# Substitutions in a nanobody designed against primosomal replication protein N

The target was primosomal replication protein N from Candidatus Kinetoplastibacterium.

Target sequence: MNVLNLSAMIISRNTIRYNHAGVPILEITLKSFSKVIEAGIERDVNLLINSIVVGDLTNVINKIPNDKEFCVSGFIALKYRNSMSLRFHLQRIINLSD

Starting nanobody, numbered sequentially along the chain: QVQLQESGGGLVQAGGSLRLSCTASGRTSSILEMGWFRQAPGKEREFVATVLWLFGVTDYADSVKGRFTISRDNAKNTVYLQMNSLKPEDTAVYYCAAFAYGADDPTETSRYWGQGTQVTVSS

Here is the predicted structure of the unmutated complex.
């Protein structure tokens, strides 16, 4: 299983681009802050993660204002075959009302 | 699956107003966005307005900006299109649209359409 759920905000976004098959792609940076318990101790966790949205969801995500917190689900993958860099593939908005 | 039911079309004089309504039923919790498209005879269907379920973010075609207002009634799963300062070139069949997660694959999205309602603006 490869599932990551985050509460995050968009802090930057690229212009929507298209791959060879004409599929829209949106690259964004997500910022997440959370408090977690690790070995009985509460710690603050700050996360910046390079993220990608593929397909029709790109137009929905691109309308979300920067600096507004929302919840997402997706998976983690290598940026490319021989990379140590990771990318979050955002697949779904978890419909949490604010 | 999402079903959409439109109402509010009709005949109006130029400069007048109409209000369209569209009510969603079925898998309404899967809706990401709802909006309106229109198609005039001999033309392709064009975007008019949309409202994102999250945060209520709206978007408009340039040709209607400042004259049309889209809004949502969360309790009724209904979107409205208030059309003011209508022009003869606004004459078209107006289609409600919903963009939602698919029933079979929740990571896929689908678009759903209403039956359309005719708006005719006479000069």
């Amino acid at each position: 299983m490869n599932v990551l759920n985050l509460s995050a905000m968009i802090i930057s976004r690229n212009t929507i681009r298209y791959n060879h098959a004409g599929v829209p792609i949106l690259e964004i940076t997500l910022k997440s802050f959370s408090k977690v318990i690790e070995a009985g101790i509460e710690r603050d966790v700050n996360l910046l993660i390079n993220s990608i949205v593929v397909g029709d969801l790109t137009n929905v995500i691109n309308k979300i204002p920067n600096d507004k917190e929302f919840c997402v689900s997706g998976f983690i993958a290598l940026k490319y075959r021989n990379s140590m860099s990771l990318r979050f593939h955002l697949q779904r908005i978890i419909n949490l009302s604010d | 699956q999402v079903q959409l039911q439109e109402s509010g079309g009709g005949l109006v004089q130029a400069g007048g107003s109409l209000r369209l309504s569209c009510t969603a039923s079925g898998r309404t919790s899967s809706i990401l966005e709802m909006g309106w498209f229109r198609q005039a005879p001999g033309k392709e269907r064009e975007f008019v307005a949309t409202v994102l379920w999250l945060f209520g973010v709206t978007d408009y075609a340039d040709s209607v900006k400042g004259r049309f207002t889209i809004s949502r009634d969360n309790a009724k799963n209904t979107v409205y299109l208030q059309m003011n300062s209508l022009k003869p070139e606004d004459t078209a069949v107006y289609y409600c649209a919903a963009f939602a997660y698919g029933a079979d694959d929740p990571t896929e999205t689908s678009r759903y359409w209403g039956q359309g309602t005719q708006v005719t603006v006479s000069s």

All structures and binding changes described here are a computer model's predictions, not measurements.

Round 1. F99L+Y101H, both in CDR3, raised predicted affinity and became the incumbent. Phe99 had rested against the target's helix at Asp56 and Val60, whereas the smaller Leu99 only grazed Val60. His101 kept the tyrosine's contact with target Arg92 and its hydrogen bond to the Ile93 backbone, and added a contact with Leu57. Smaller side chains may have let the loop settle better between helix and strand, but neither substitution can be credited alone.

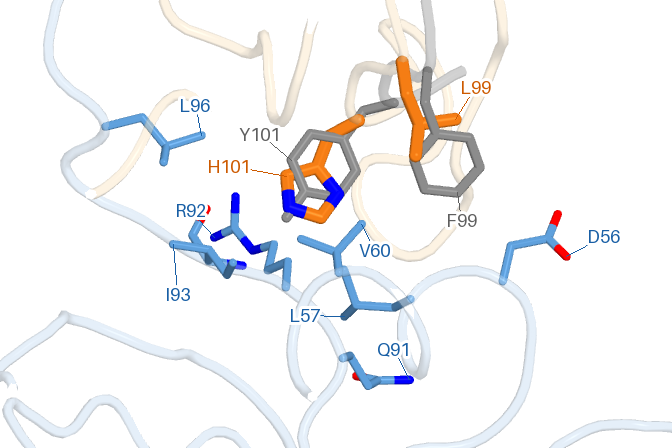
Y101H and F99L near target Asp56, Leu57, Val60, Arg92 and Ile93, with old side chains gray, new ones orange and target residues blue. Throughout, dashed lines are the polar contacts of just the one model drawn; only those that persist from model to model count as bonds in the text.

Round 2. With L32M+F55P, the nanobody was much less likely to bind, by the model. Leu32 in CDR1 had occupied a hydrophobic patch formed by target Leu57, Val60, Ile93 and Leu96, while Phe55 in CDR2 lay against the target loop at Ile64, Pro65 and Lys68. The variant could not be placed reliably, so whether the flexible methionine or the backbone-restricting proline was responsible remained open.

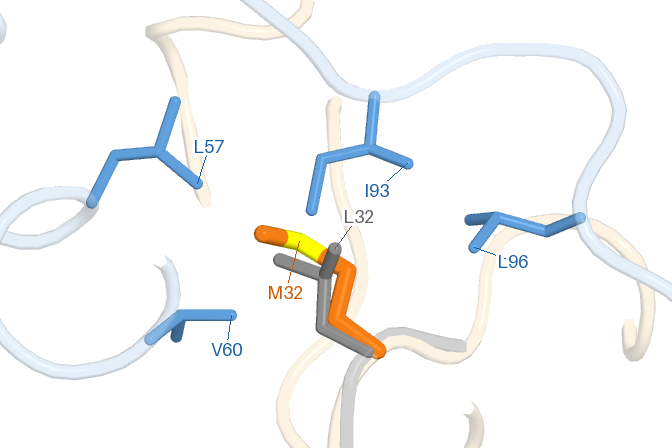
L32M, with the variant laid onto the incumbent's pose, beside target Leu57, Val60, Ile93 and Leu96.

Round 3. L54T in CDR2 made the modelled interaction much weaker. Leucine had touched target Phe70, Ile93 and Leu96; threonine exchanged these contacts for a hydrogen bond to Asn95, and the binder's Leu32 lost target Leu57. In this setting, a polar bond apparently could not repay the lost hydrophobic burial.

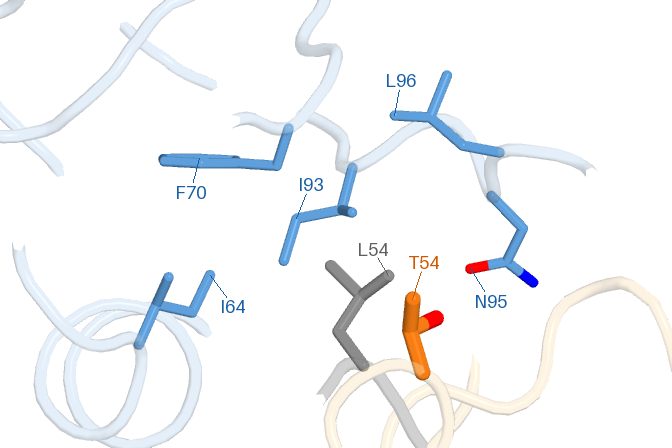
L54T among target Phe70, Ile93, Asn95 and Leu96.

Round 4. Predicted affinity fell sharply with F55L. Leu55 kept target Lys68 and reached Leu96, but gave up Ile64 and Pro65. The pose shifted, and the binder's Leu54 came away from target Phe70 and Ile93. Even a swap that preserved hydrophobicity seemed to unsettle the neighboring packing.

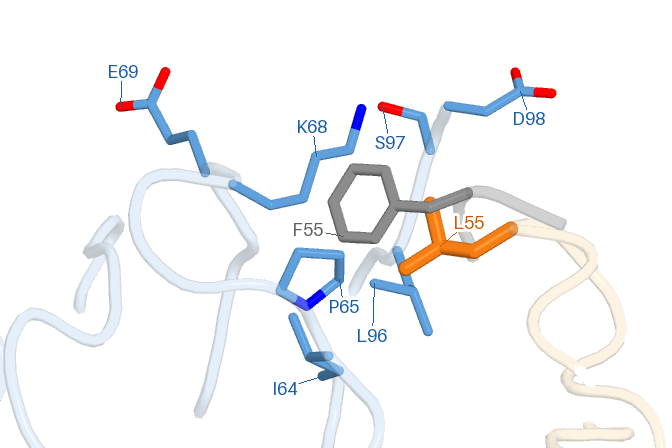
F55L near target Ile64, Pro65, Lys68 and Leu96.

Round 5. I31W+T109F lowered predicted affinity. Position 31 in CDR1 stayed peripheral, brushing target Asn95 instead of Leu96. In CDR3, Phe109 pressed against target Asp56 and Leu57, where threonine had only skimmed Asp56. However, the binder's Leu32 lost target Leu57 and Val60, and its Leu54 lost Ile93, suggesting that bulk at the edges came at the center's expense.

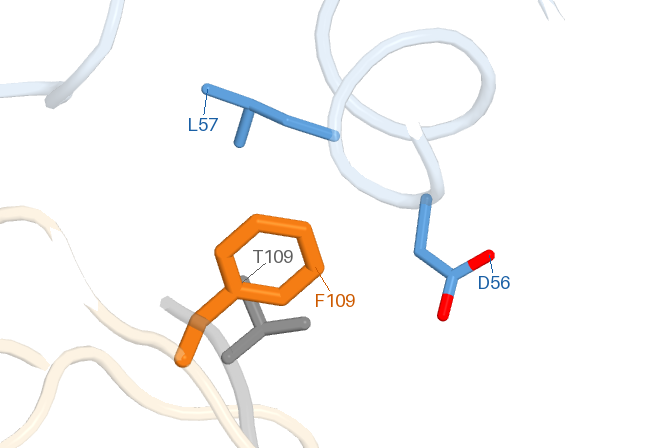
T109F beside target Asp56 and Leu57.

Round 6. The modelled interaction weakened greatly under H101V. Histidine had bridged target Leu57 and Arg92 while hydrogen bonding to the Ile93 backbone. Valine, short and without a polar group, made no lasting contact, so this site probably needed both reach and a hydrogen bond.

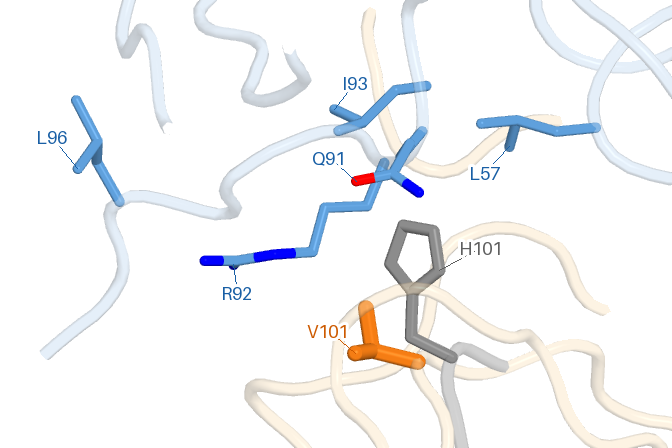
H101V facing target Leu57, Arg92 and Ile93.

Round 7. L54W left the nanobody far less likely to bind, by the model. Tryptophan lay against target Asn95 instead of leucine's partners Phe70, Ile93 and Leu96. The binder's Phe55 also traded target Pro65 for Phe70. The large ring presumably did not fit where leucine had sat.

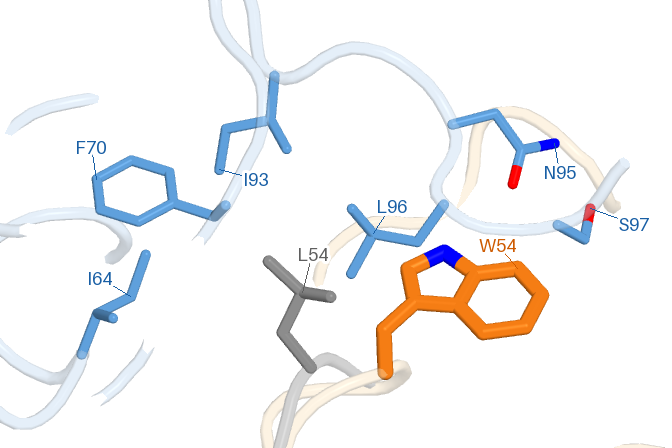
L54W near target Phe70, Ile93, Asn95 and Leu96.

Round 8. For T28G+L52Q, predicted affinity was lower. Position 28 in CDR1 had no persistent target contact either way. In CDR2, Gln52 replaced leucine's packing against target Lys63 and Ile64 with a hydrogen bond to the Val60 backbone. That looked like a poor trade on a largely nonpolar surface, although glycine could also have loosened CDR1.

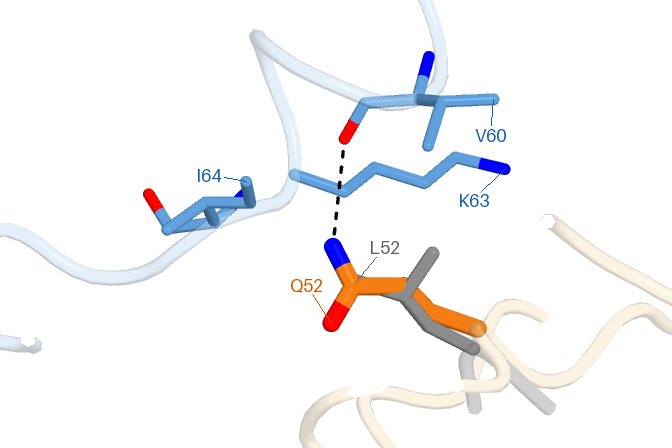
L52Q beside target Val60, Lys63 and Ile64.

Round 9. S29N+L32F, both in CDR1, made binding much less likely, by the model. Ser29 had only brushed target Leu96, whereas Leu32 sat centrally among Leu57, Val60, Ile93 and Leu96. No dependable arrangement emerged for the variant. Crowding by phenylalanine was a plausible cause, but it was not tested apart from the asparagine.

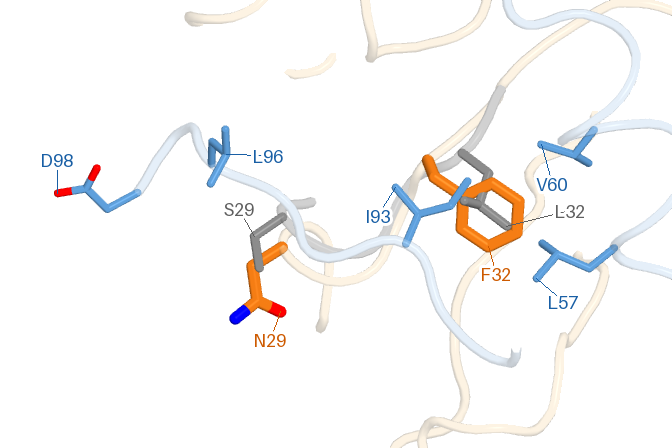
L32F and S29N near target Leu57, Val60, Ile93, Leu96 and Asp98.

Round 10. T109K weakened the modelled interaction. Lysine lay along target Asp56, which threonine had scarcely reached, and hydrogen bonded to its backbone without forming a salt bridge. Meanwhile the binder's Leu54 lost target Ile93 and Leu96. As in round 5, a larger residue at 109 came with poorer hydrophobic packing elsewhere.

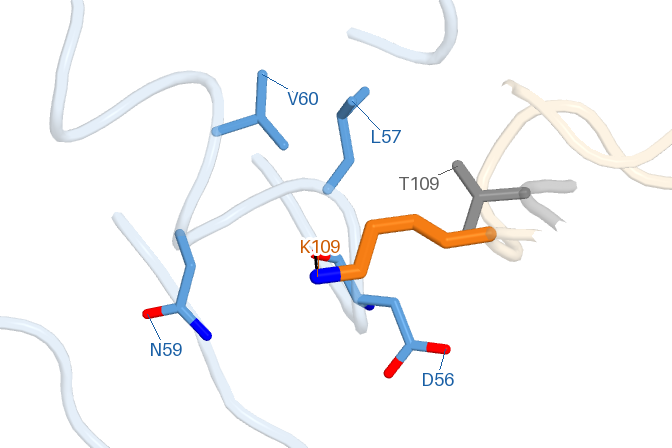
T109K near target Asp56, Leu57, Asn59 and Val60.

Round 11. Predicted affinity dropped with H101F. Phenylalanine kept target Leu57 and Arg92 and added packing against Ile93 and Leu96, but its ring could not make histidine's hydrogen bond to the Ile93 backbone. The binder's Leu32 also lost target Leu57 and Ile93. The penalty was milder than valine's, consistent with a ring supplying reach while still lacking the polar anchor.

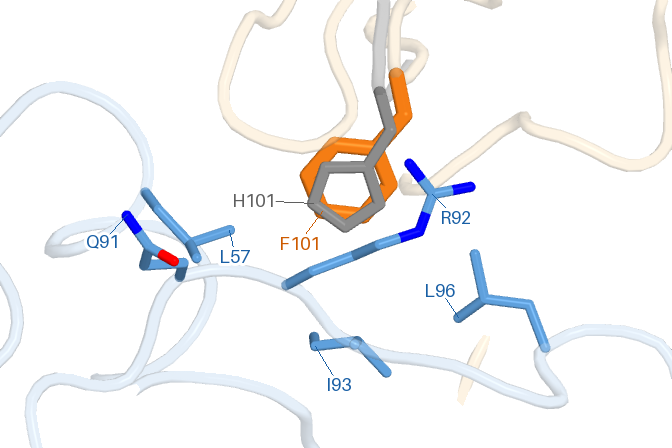
H101F among target Leu57, Arg92, Ile93 and Leu96.

Round 12. F55Y gave a much weaker modelled interaction. Tyrosine kept target Lys68 and hydrogen bonded to the Glu69 backbone, but left Ile64 and Pro65. Satisfying the added hydroxyl may have drawn the ring off its nonpolar seat.

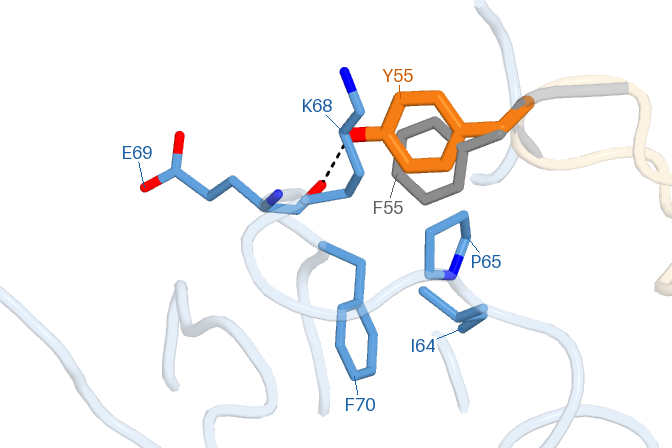
F55Y along target Ile64, Pro65, Lys68, Glu69 and Phe70.

Round 13. F55V gave higher predicted affinity and became the incumbent. Valine released target Pro65 but, unlike leucine and tyrosine, held both Ile64 and Lys68. The pose shifted: the binder's Leu54 moved from target Phe70 and Leu96 to Ile94 and Asn95, keeping Ile93, and Pro106 in CDR3 gained target Gln91. A compact branched side chain seemingly allowed a better seating along the strand without giving up Ile64.

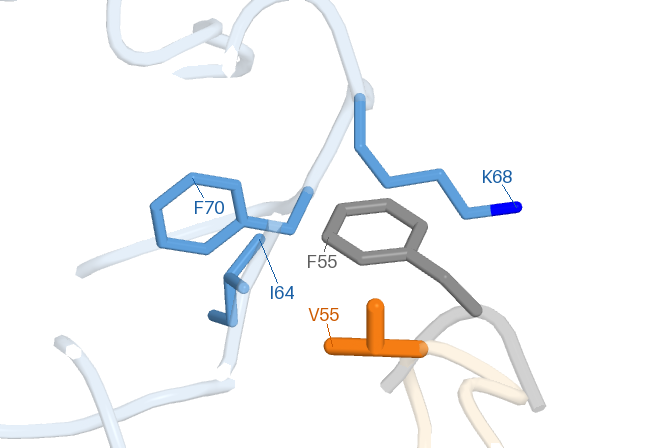
F55V, with the old binder laid onto the new pose, beside target Ile64, Lys68 and Phe70.

Round 14. By the model, L54G+P106I was far less likely to bind. Leu54 had covered target Ile93, Ile94 and Asn95, and Pro106 had rested on Gln91 and Arg92. The variant's position was too uncertain to read contacts from. Removing a side chain and a rigid proline could have loosened both loops, though their effects were inseparable.

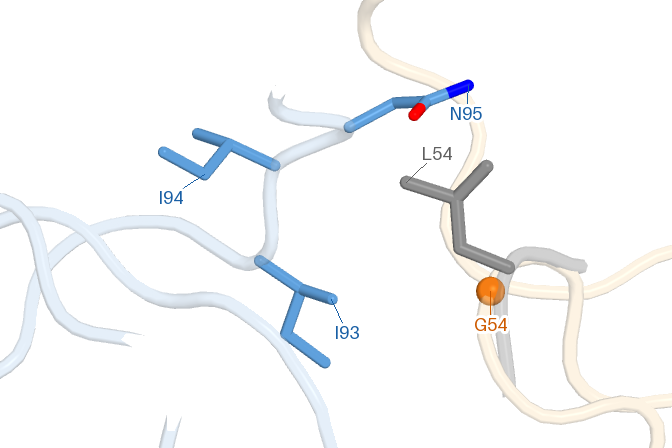
L54G, with the variant laid onto the incumbent's pose, beside target Ile93, Ile94 and Asn95.

Round 15. V55A reduced predicted affinity. Alanine lost valine's contact with target Ile64 and hardly reached Lys68, while the binder's Leu54 slipped from target Ile94 and Asn95. Smaller was evidently useful only as long as the side chain still reached Ile64.

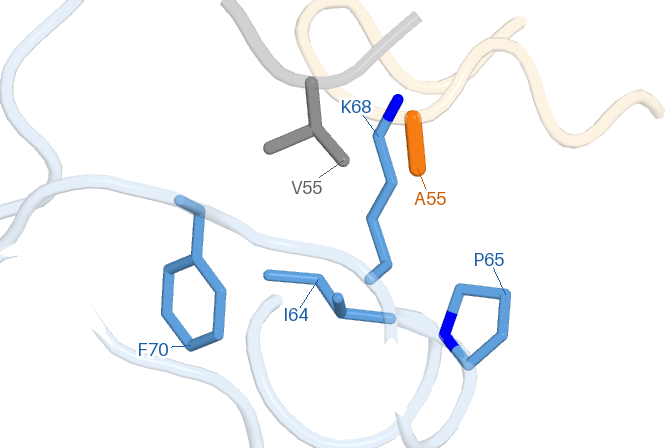
V55A near target Ile64, Pro65, Lys68 and Phe70.

Round 16. After L54V+H101D, the modelled interaction was much weaker. Val54 retained target Ile93 and Asn95 but not Ile94. Asp101 formed a salt bridge with target Arg92, yet surrendered histidine's packing and its bond to the Ile93 backbone. The binder's Thr107 lost its hold on target Val54, Leu57 and Gln91, and its Arg27 came near the like-charged Arg92. Losing histidine was the likelier cause, given rounds 6 and 11, but was not isolated here.

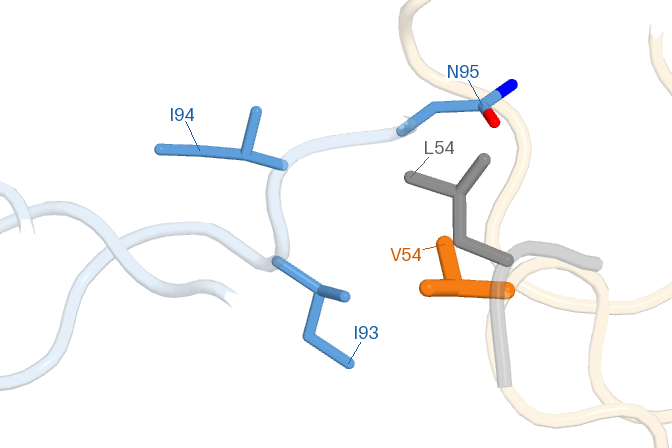
L54V beside target Ile93, Ile94 and Asn95.

Round 17. S30D+L54T strengthened the modelled interaction and became the incumbent. Ser30 in CDR1 had no stable partner, whereas Asp30 formed a salt bridge with target Arg92, this time with His101 still in place. Thr54 kept only Ile93 of leucine's target contacts, and the backbones of binder Ser29 and Ile31 gained hydrogen bonds to target Asn95. The contrast with round 3 could reflect the new salt bridge, the pose adopted with Val55, or both.

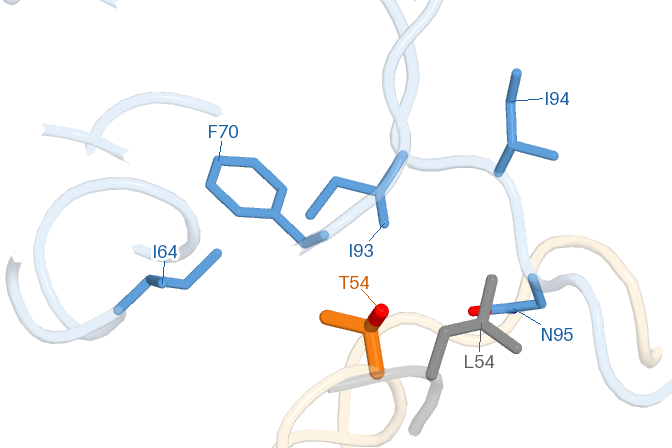
L54T near target Ile64, Phe70, Ile93, Ile94 and Asn95.

Round 18. T54S left predicted affinity about the same, and the incumbent was retained. Threonine had sat against target Ile93, while serine made only glancing contact with Phe70, Ile93 and Asn95. By this stage, the interface apparently depended little on packing from position 54.

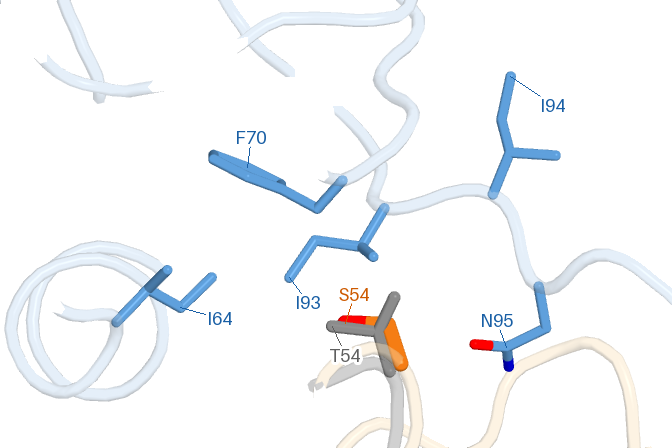
T54S near target Phe70, Ile93 and Asn95.

The best design was the incumbent from round 17, carrying S30D+L54T+F55V+F99L+Y101H. Its predicted affinity was much higher than that of the starting nanobody, and its interface was modelled with confidence.

Final sequence: QVQLQESGGGLVQAGGSLRLSCTASGRTSDILEMGWFRQAPGKEREFVATVLWTVGVTDYADSVKGRFTISRDNAKNTVYLQMNSLKPEDTAVYYCAALAHGADDPTETSRYWGQGTQVTVSS

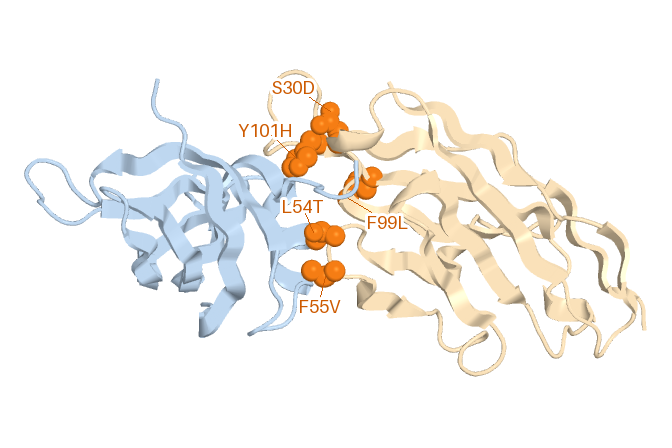
The final complex, with the target pale blue, the binder pale orange and the side chains that differ from the start as orange spheres.

Against this target, the predictions favored a hydrophobic center with well-placed polar anchors. Binder Leu32 covered target Leu57, Val60 and Ile93, and Leu52 lay against Lys63 and Ile64, although both positions were varied only in paired substitutions. Position 55 did best with a compact nonpolar side chain that still reached target Ile64 and Lys68. Position 101 favored a ring that could span target Leu57 and Arg92 and hydrogen bond to the Ile93 backbone. Position 54 depended on context, preferring leucine beside Phe55 but accepting threonine or serine once Val55 and Asp30 were present.

Around that center, the favored design paired its acidic Asp30 and Glu33 with target Arg92 and Lys63. Its CDR1 backbone bonded to target Asn95, and its Thr107 and Thr109 bonded near the start of the target's helix, around Asp56. The predictions argued against larger residues at binder positions 32 and 109, tryptophan at 54, and any new hydrogen bond or salt bridge that cost the grip on target Ile64 or the bond to the Ile93 backbone.